# Nanobody design against a Mur ligase N-terminal domain

The starting design was a 122-residue nanobody modelled against a Mur ligase N-terminal catalytic domain-containing protein from the Terrabacteria group. The target sequence may represent a single domain.

Target: MTYYFIGIKGSGMSSLAQIMHGLGYDVMGSDKNEHFFTEVELIKKGIKIVDFNADNIKENMIIVQGNAFNDDQKKW

Starting nanobody: QVQLVESGGGSVQAGGSLRLSCAASGSIYPFILMGWYRQAPGKQRELVAAILTSGTTQYADFVKGRFTISRDNAKNTVYLQMNSLKPEDTAVYYCKAILSGGGFMVPARVYWGQGTQVTVSS

Modelled complex:
């Protein structure tokens, strides 16, 4: 079972991704190419971060979309 | 169930324009990605353009700024504006949608339209 996070570098999304990874799920995601500090822990844990490509999102993945993380950061 | 209905295909001369539409129906859950693929005779289906609910877009390299993808979230509809069409753009164009499963543990589902023919004459 793979969790795919759209916007994985967002503060809320990166925290949730790390939790799911720690629980033993396969975890990956995409975000913008811009460096963001949250990627440091993701990379340390071996969580795969890819560029957005529609072909990376597959049937049978659990897709977590980052509306909440993006809105929170941009509004604050 | 989800149905994807494409429209807007047809025949045009090289240099012309077409606007494709794909309306999704039968979903009570948000779609996270909509996009367009194409398949010419004897070739593999290839991505043309895709768009997320956020508005983030992806275009194939061969598009080179000639096509624009957009979406109307209120209508669950995705559009492909195709300008400066070339004979090599001749193909069946397919709509794709990826819908949320509606829950944290529910896998996503992928849907395809039946396709719409685009023919570009010299």
């Amino acid at each position: 079972m793979t969790y795919y996070f759209i916007g994985i570098k967002g503060s809320g999304m990166s925290s949730l991704a790390q939790i799911m990874h720690g629980l033993g799920y396969d975890v990956m995601g995409s975000d913008k190419n811009e460096h963001f500090f949250t990627e440091v822990e993701l990379i340390k844990k071996g969580i795969k971060i890819v560029d957005f490509n529609a072909d990376n999102i597959k049937e049978n993945m659990i897709i977590v979309q980052g509306n909440a993380f993006n809105d929170d950061q941009k509004k604050w | 169930q989800v149905q994807l209905v494409e429209s807007g295909g047809g025949s045009v001369q090289a240099g012309g324009s077409l606007r494709l539409s794909c309306a999704a129906s039968g979903s009570i859950y948000p779609f996270i990605l909509m996009g367009w693929y194409r398949q010419a005779p004897g070739k593999q289906r290839e991505l043309v353009a895709a768009i997320l609910t956020s508005g983030t877009t992806q275009y194939a390299d061969f598009v080179k700024g000639r096509f624009t993808i957009s979406r109307d979230n209120a209508k669950n509809t995705v559009y492909l504006q195709m300008n400066s069409l070339k004979p090599e753009d001749t193909a069946v164009y397919y709509c794709k949608a990826i819908l949320s499963g509606g829950g944290f543990m529910v896998p996503a589902r992928v849907y395809w339209g039946q396709g719409t023919q685009v023919t570009v004459s010299s």

All structures and binding outcomes here were computed, and no affinity was measured. Residues are numbered sequentially along each chain, without an antibody numbering scheme.

On one side of the interface, the nanobody's Leu33 (CDR1), Leu52 and Gln58 (CDR2) gathered around target Phe52. Gln58 also hydrogen-bonded to target Asn53 and the Ala54 backbone, while framework Tyr37 bonded to target Asp55. On the other side, CDR3 made backbone hydrogen bonds with target Glu59 and Met61 and placed its Phe104 against target Tyr3, Leu16 and Met20. Each step was made on, and compared with, the best design so far, called the current lead.

## Step 1: T53N/P107E

T53N/P107E gave a predicted gain and became the current lead. In CDR2, Thr53 had hydrogen-bonded to target Gln65, which Asn53 only grazed. In CDR3, Glu107 kept the proline's contact with target Asn60 and added Ile62.

Nearby, binder Phe104 gained contact with target Met13 and a backbone hydrogen bond with Gln65, and binder Met105 reached target Ile62. Removing proline's rigid ring may have let CDR3 settle along the target strand, although neither change was tested alone.

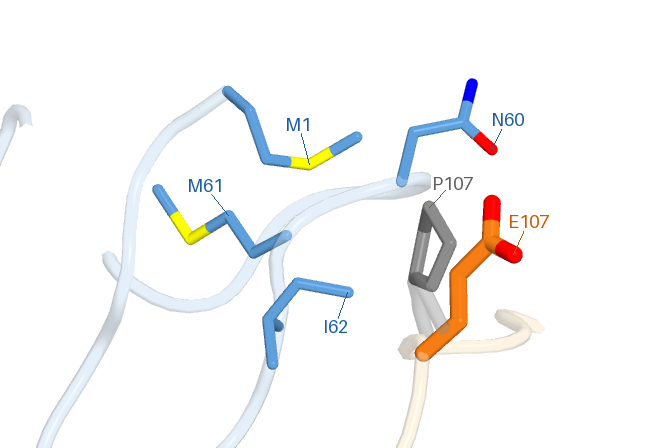
P107E beside target Asn60, Met61 and Ile62, with the old side chain in gray, the new one in orange and target residues in blue. Dashes in these pictures mark polar contacts in a single prediction; a bond that most other predictions lack is treated as absent in the text.

## Step 2: Q58N

Q58N was predicted to impair binding and was dropped. The CDR2 glutamine had touched target Phe52 and Asn53 and hydrogen-bonded to Asn53 and the Ala54 backbone. Asparagine, a methylene shorter, engaged only target Phe52, through side-chain contact and a bond to its backbone. The reduced reach probably cost more than binder Tyr37 recovered by meeting target Ala54.

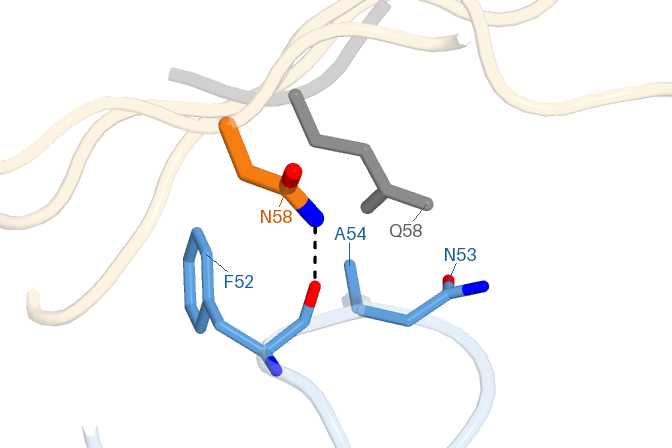
Q58N with target Phe52, Asn53 and Ala54.

## Step 3: F104L/V110F

The predicted effect of F104L/V110F was positive, and both CDR3 changes were carried forward. Phe104 had lain against target Met13, Leu16, Val64, Gln65 and Gly66. The smaller leucine touched Val64 and Phe69 and preserved the backbone bond with Gln65. Phe110 retained valine's contact and backbone bond with target Glu59 and extended to Lys58, whose long aliphatic stem can suit an aromatic ring.

Binder Ile98 gained target Ile63, while binder Tyr37 lost its packing against target Asp55 and binder Lys96 its bond to the target Ala54 backbone. The benefit could not be assigned to either change.

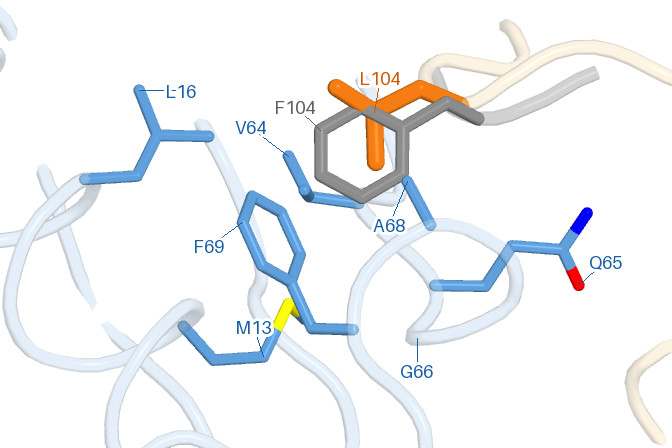
F104L among target Met13, Leu16, Val64, Gln65, Gly66, Ala68 and Phe69.

## Step 4: G101N

G101N was predicted to be advantageous and joined the current lead. Neither glycine nor asparagine made a lasting target contact from this CDR3 position, so the contacts did not explain the result. Replacing a flexible glycine may have steadied the loop.

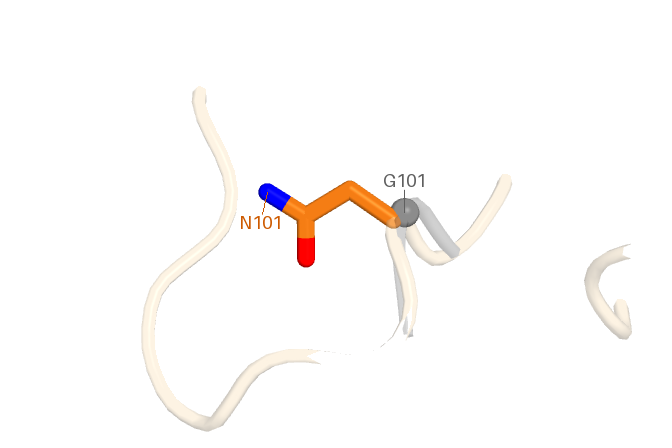
G101N, with no target residue close enough to be drawn.

## Step 5: A50T/I51Q

A50T/I51Q was predicted to be tolerated, and the current lead stayed as it was. In CDR2, Ala50 had touched target Phe52, whereas threonine touched Ala54. Ile51 had only brushed target Phe52, and glutamine made no steady contact. Binder Leu47 lost target Ala54, so the overall result may have been an even exchange of small contacts.

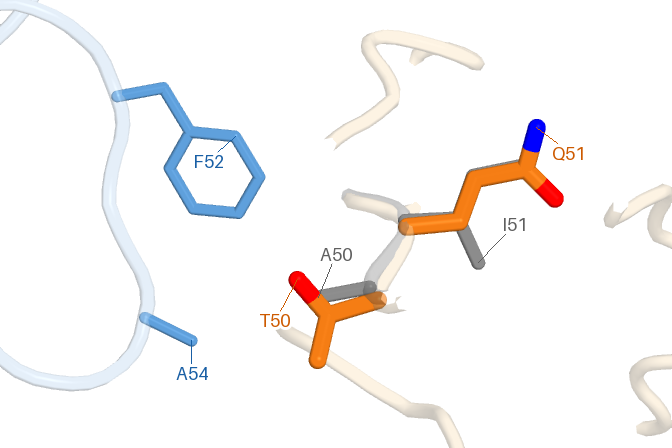
A50T/I51Q near target Phe52 and Ala54.

## Step 6: L33G/Q58Y

L33G/Q58Y produced a large predicted loss and was discarded. Leu33 had covered target Phe52 and Ala54, and Gln58 had engaged the same stretch from Phe52 to Ala54. The variant could not be placed reliably on the target, so its contacts were unknown. Removing a hydrophobic side chain while enlarging a polar one may have disrupted this whole patch.

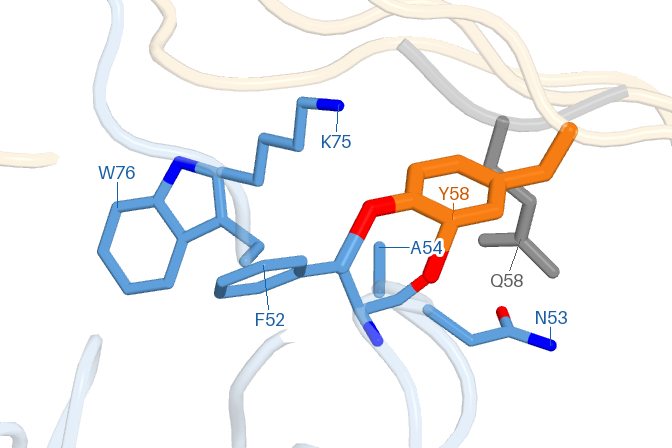
Q58Y with target Phe52, Asn53, Ala54, Lys75 and Trp76.

## Step 7: L52V/R109D

L52V/R109D was predicted to be damaging and was not kept. Leu52 had spanned target Ile6 and Phe52, but the shorter valine reached only Phe52. In CDR3, Arg109 had been in marginal contact with target Glu59, and aspartate had no stable partner.

Binder Phe110 gained target Ile57 but lost its backbone bond to Glu59, and binder Ile98 left target Ile63. Either thinner hydrophobic packing or a new negative charge near a target glutamate could have been responsible.

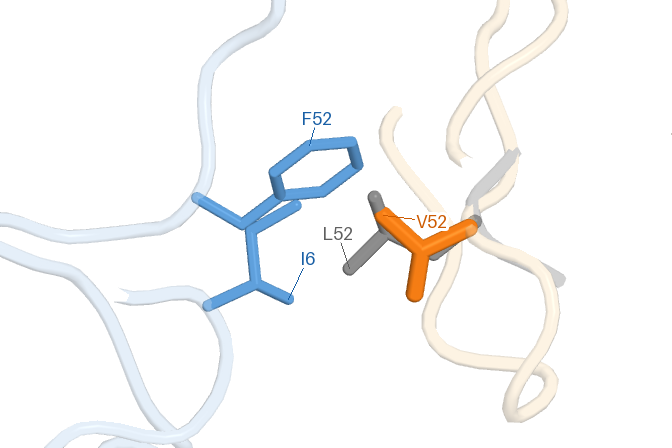
L52V with target Ile6 and Phe52.

## Step 8: L99P/S100D

The predicted effect of L99P/S100D was neutral, and neither change was adopted. CDR3 position 99 had no consistent target contact as leucine or proline. Asp100 hydrogen-bonded to target Gln65 as serine had, which suggested that either small polar side chain could partner that amide.

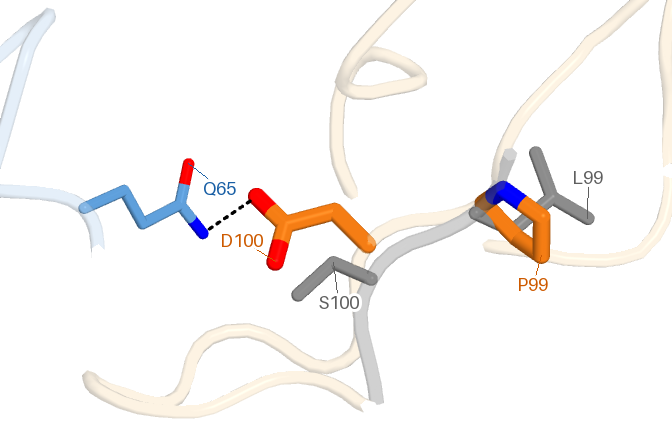
L99P/S100D beside target Gln65.

## Step 9: I32V/L104Y

I32V/L104Y brought no clear predicted gain or loss and was set aside. Val32 in CDR1 preserved isoleucine's contacts with target Ile63 and Gln65. Tyr104 kept leucine's contact with target Val64 and backbone bond with Gln65, and also lay against Ala68, Phe69 and Asp72. Binder Met105, however, lost target Met20. The broader footprint at position 104 thus came without a net advantage.

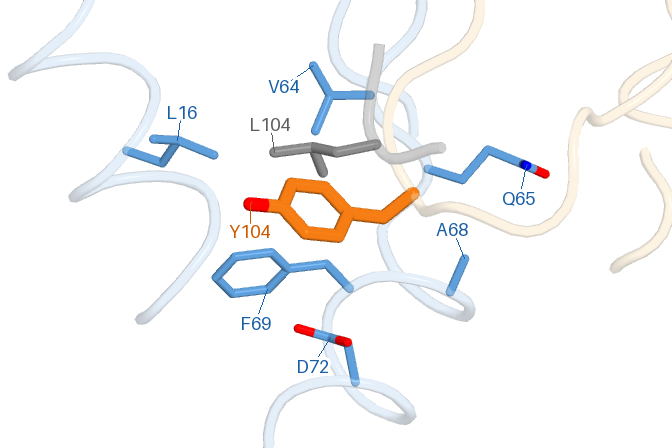
L104Y among target Leu16, Val64, Gln65, Ala68, Phe69 and Asp72.

## Step 10: L52W/I98W

L52W/I98W was predicted to impair binding severely and was rejected. Trp52 kept leucine's contacts with target Ile6 and Phe52 and added Ile57. In CDR3, Trp98 also met target Ile57, giving up the isoleucine's contact with Ile63.

Binder Leu33 and Gln58 both lost target Phe52, and binder Phe110 lost its backbone bond to target Glu59. Bulky rings converging on the same target residue may have crowded the centre of the interface and displaced their neighbours.

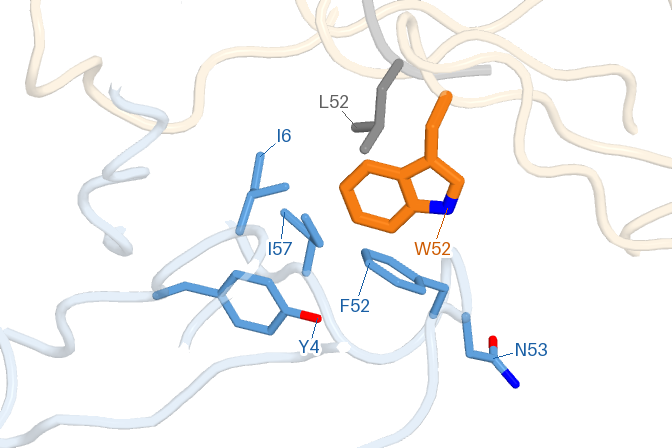
L52W with target Tyr4, Ile6, Phe52, Asn53 and Ile57.

## Step 11: I98L

I98L left predicted binding about the same, so isoleucine was retained. It had rested against target Ile63, whereas leucine only skimmed Ile57 and Ile63. Binder Phe110 picked up target Ile57, while binder Ile32 lost target Ile63 and binder Leu47 lost target Ala54. An aliphatic residue of equal size appeared acceptable despite the looser fit.

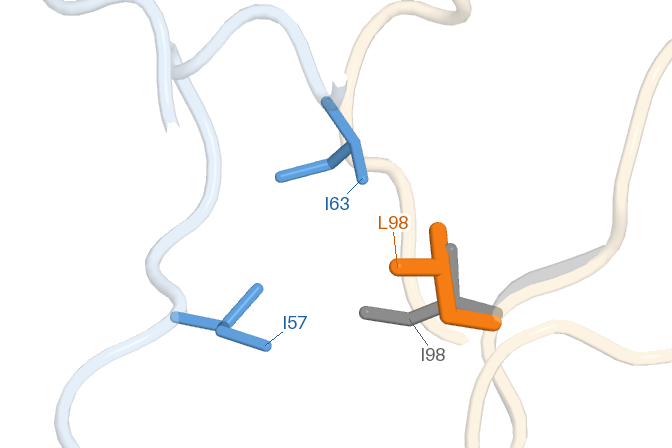
I98L with target Ile57 and Ile63.

## Step 12: L104I/F110Y

L104I/F110Y was predicted to be tolerated but did not replace the current lead. Ile104 touched target Ala68 in place of Val64. Tyr110 gave up target Lys58, stayed against Glu59 and added a hydrogen bond to the Ile57 backbone. Binder Leu47 lost target Ala54. Both changed positions kept their backbone bonds, to target Gln65 and Glu59 respectively, which may explain why the altered side chains mattered little.

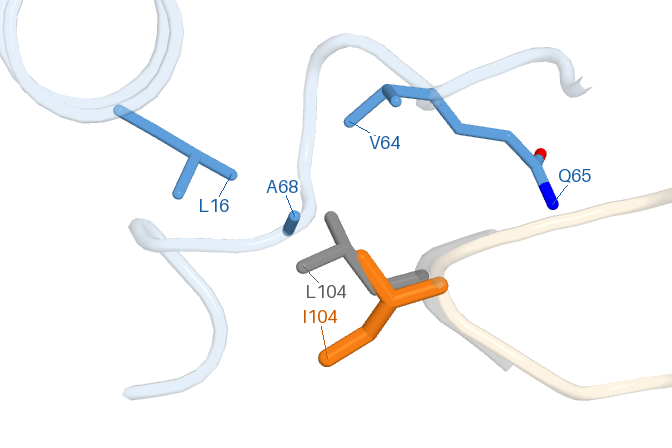
L104I with target Leu16, Val64, Gln65 and Ala68.

## Step 13: Q58Y/G103N

Q58Y/G103N led to a predicted loss and was dropped. Tyr58 preserved glutamine's contacts with target Phe52 and Asn53, including the hydrogen bond to Asn53, but lacked the bond to the Ala54 backbone. In CDR3, Gly103 had lightly touched target Gln65, and asparagine made no lasting contact. Binder Leu47 gained target Asp55, and binder Ile98 lost target Ile63.

The cost could have come from tyrosine or from losing a glycine that helped the loop turn. The milder outcome than in step 6 suggested that L33G had contributed to that earlier loss.

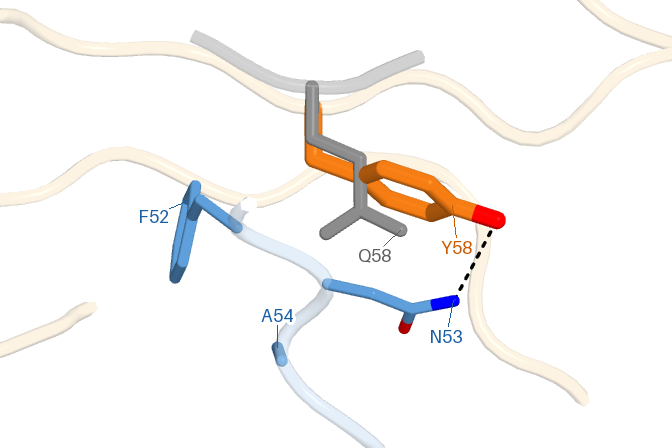
Q58Y with target Phe52, Asn53 and Ala54.

## Step 14: L52K/S54F

For L52K/S54F the predicted effect was negative, and the current lead stood. Lys52 stayed against target Phe52 but, like valine earlier, lost the contact with Ile6. It also brought a charge to a hydrophobic patch, a plausible cost. In the same loop, Phe54 reached target Asn70 where serine had no steady partner, but its own effect could not be separated.

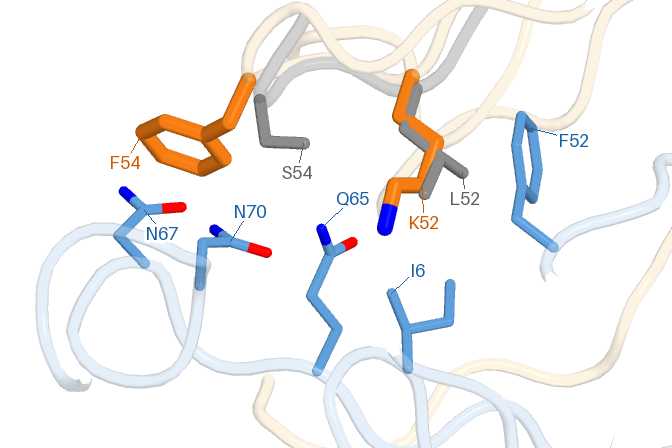
L52K/S54F with target Ile6, Phe52, Gln65, Asn67 and Asn70.

## Step 15: L52W/Q58W

L52W/Q58W was predicted to be tolerated, with no advantage, and was not carried forward. Trp52 held target Ile6 and Phe52, added Ile57 and hydrogen-bonded to the Phe52 backbone. Trp58 lay against target Phe52 and Asn53 without glutamine's hydrogen bonds. Binder Leu47 gained target Asn53 and Asp55, binder Ile98 gained target Ile57, and binder Leu33 lost target Phe52.

The new contacts may have offset the missing ones. Because Trp52 was acceptable here, the loss in step 10 probably arose from Trp98 or from that particular pairing.

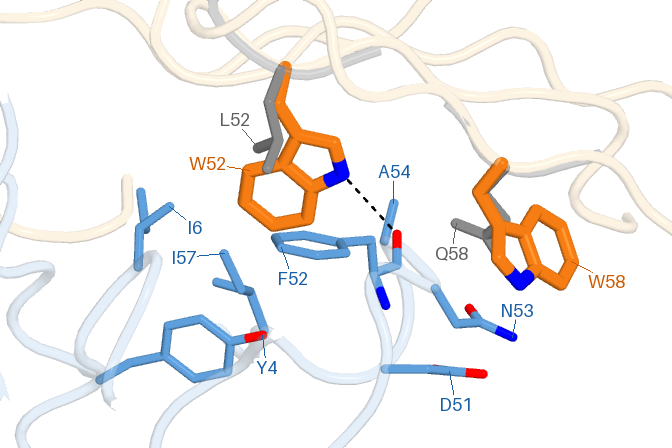
L52W/Q58W with target Ile6, Phe52, Asn53, Ala54 and Ile57.

## Step 16: S54G

S54G made no appreciable difference to predicted binding, and serine stayed. Neither residue held a steady target contact, consistent with a peripheral CDR2 position where the hydroxyl contributed little.

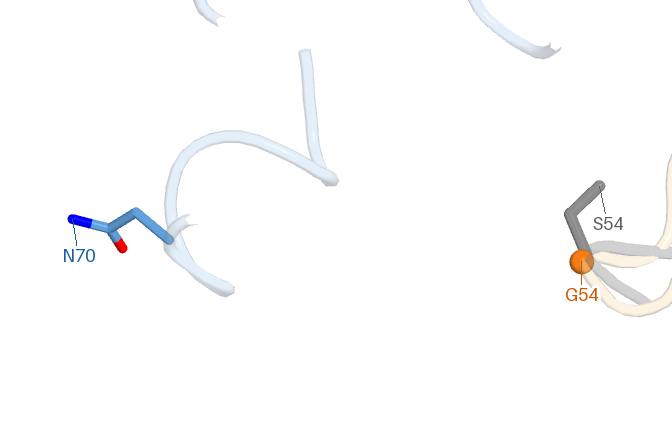
S54G near target Asn70.

## Step 17: I32S/M105W

I32S/M105W was predicted to be highly damaging and was discarded. Ile32 had rested against target Ile63 and Gln65, whereas serine offered only a hydrogen bond to Gln65. In CDR3, Trp105 kept methionine's contacts with target Tyr3, Met20, Ile62 and Val64 and added Leu16. Binder Val106 gained target Gln65.

These contacts did not readily account for so large a loss. Serine may have left target Ile63 poorly covered, or the rigid indole may have strained a site that suited flexible methionine.

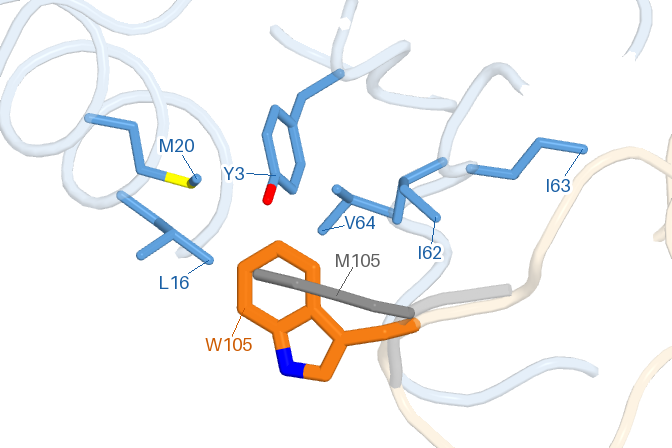
M105W among target Tyr3, Leu16, Met20, Ile62, Ile63 and Val64.

## Final design

The best design was the one from step 4, carrying T53N/G101N/F104L/P107E/V110F. It showed a large predicted gain over the start, with moderate confidence in the modelled interface.

Final nanobody: QVQLVESGGGSVQAGGSLRLSCAASGSIYPFILMGWYRQAPGKQRELVAAILNSGTTQYADFVKGRFTISRDNAKNTVYLQMNSLKPEDTAVYYCKAILSNGGLMVEARFYWGQGTQVTVSS

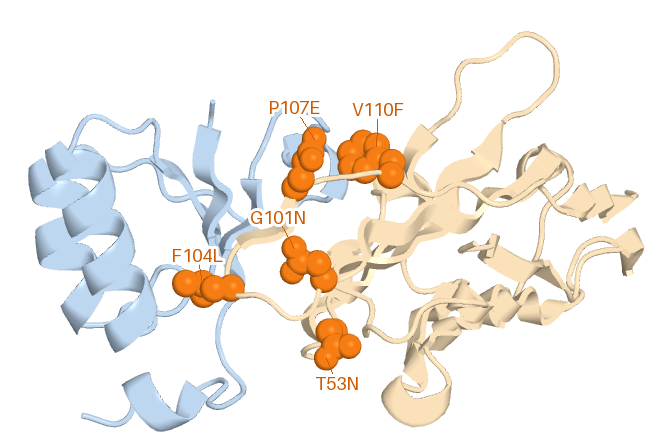
The final complex, with the target in pale blue, the binder in pale orange and side chains that differ from the start as orange spheres.

## What this target wants from a binder

The predictions favored a CDR3 running along the target's Ile62–Gln65 strand and the loop before it. Binder Leu104, Val106, Ala108 and Phe110 made backbone hydrogen bonds with target Gln65, Ile63, Met61 and Glu59, respectively. Binder position 104 accepted leucine, isoleucine or tyrosine, 110 either phenylalanine or tyrosine, and 100 serine or aspartate. Glu107 arrived in a favorable pair, and Asn101 helped on its own without a steady target contact.

Hydrophobic side chains carried much of the remaining interface. The favored arrangement had binder Met105 against target Tyr3, Met20, Ile62 and Val64, and medium aliphatic residues at binder positions 32 and 98 near target Ile63. Around target Phe52, it had binder Leu33, a hydrophobic residue at 52 long enough to reach target Ile6, and Gln58 extending to target Asn53 and Ala54.

The predictions argued directly against shortening binder Gln58 to asparagine. The largest predicted losses came from L33G/Q58Y, L52W/I98W and I32S/M105W, and plainer ones from L52V/R109D, Q58Y/G103N and L52K/S54F. Although these were all paired changes, they suggested caution about stripping hydrophobic side chains from the interface, placing charge at position 52 or forcing tryptophan into positions 98 and 105.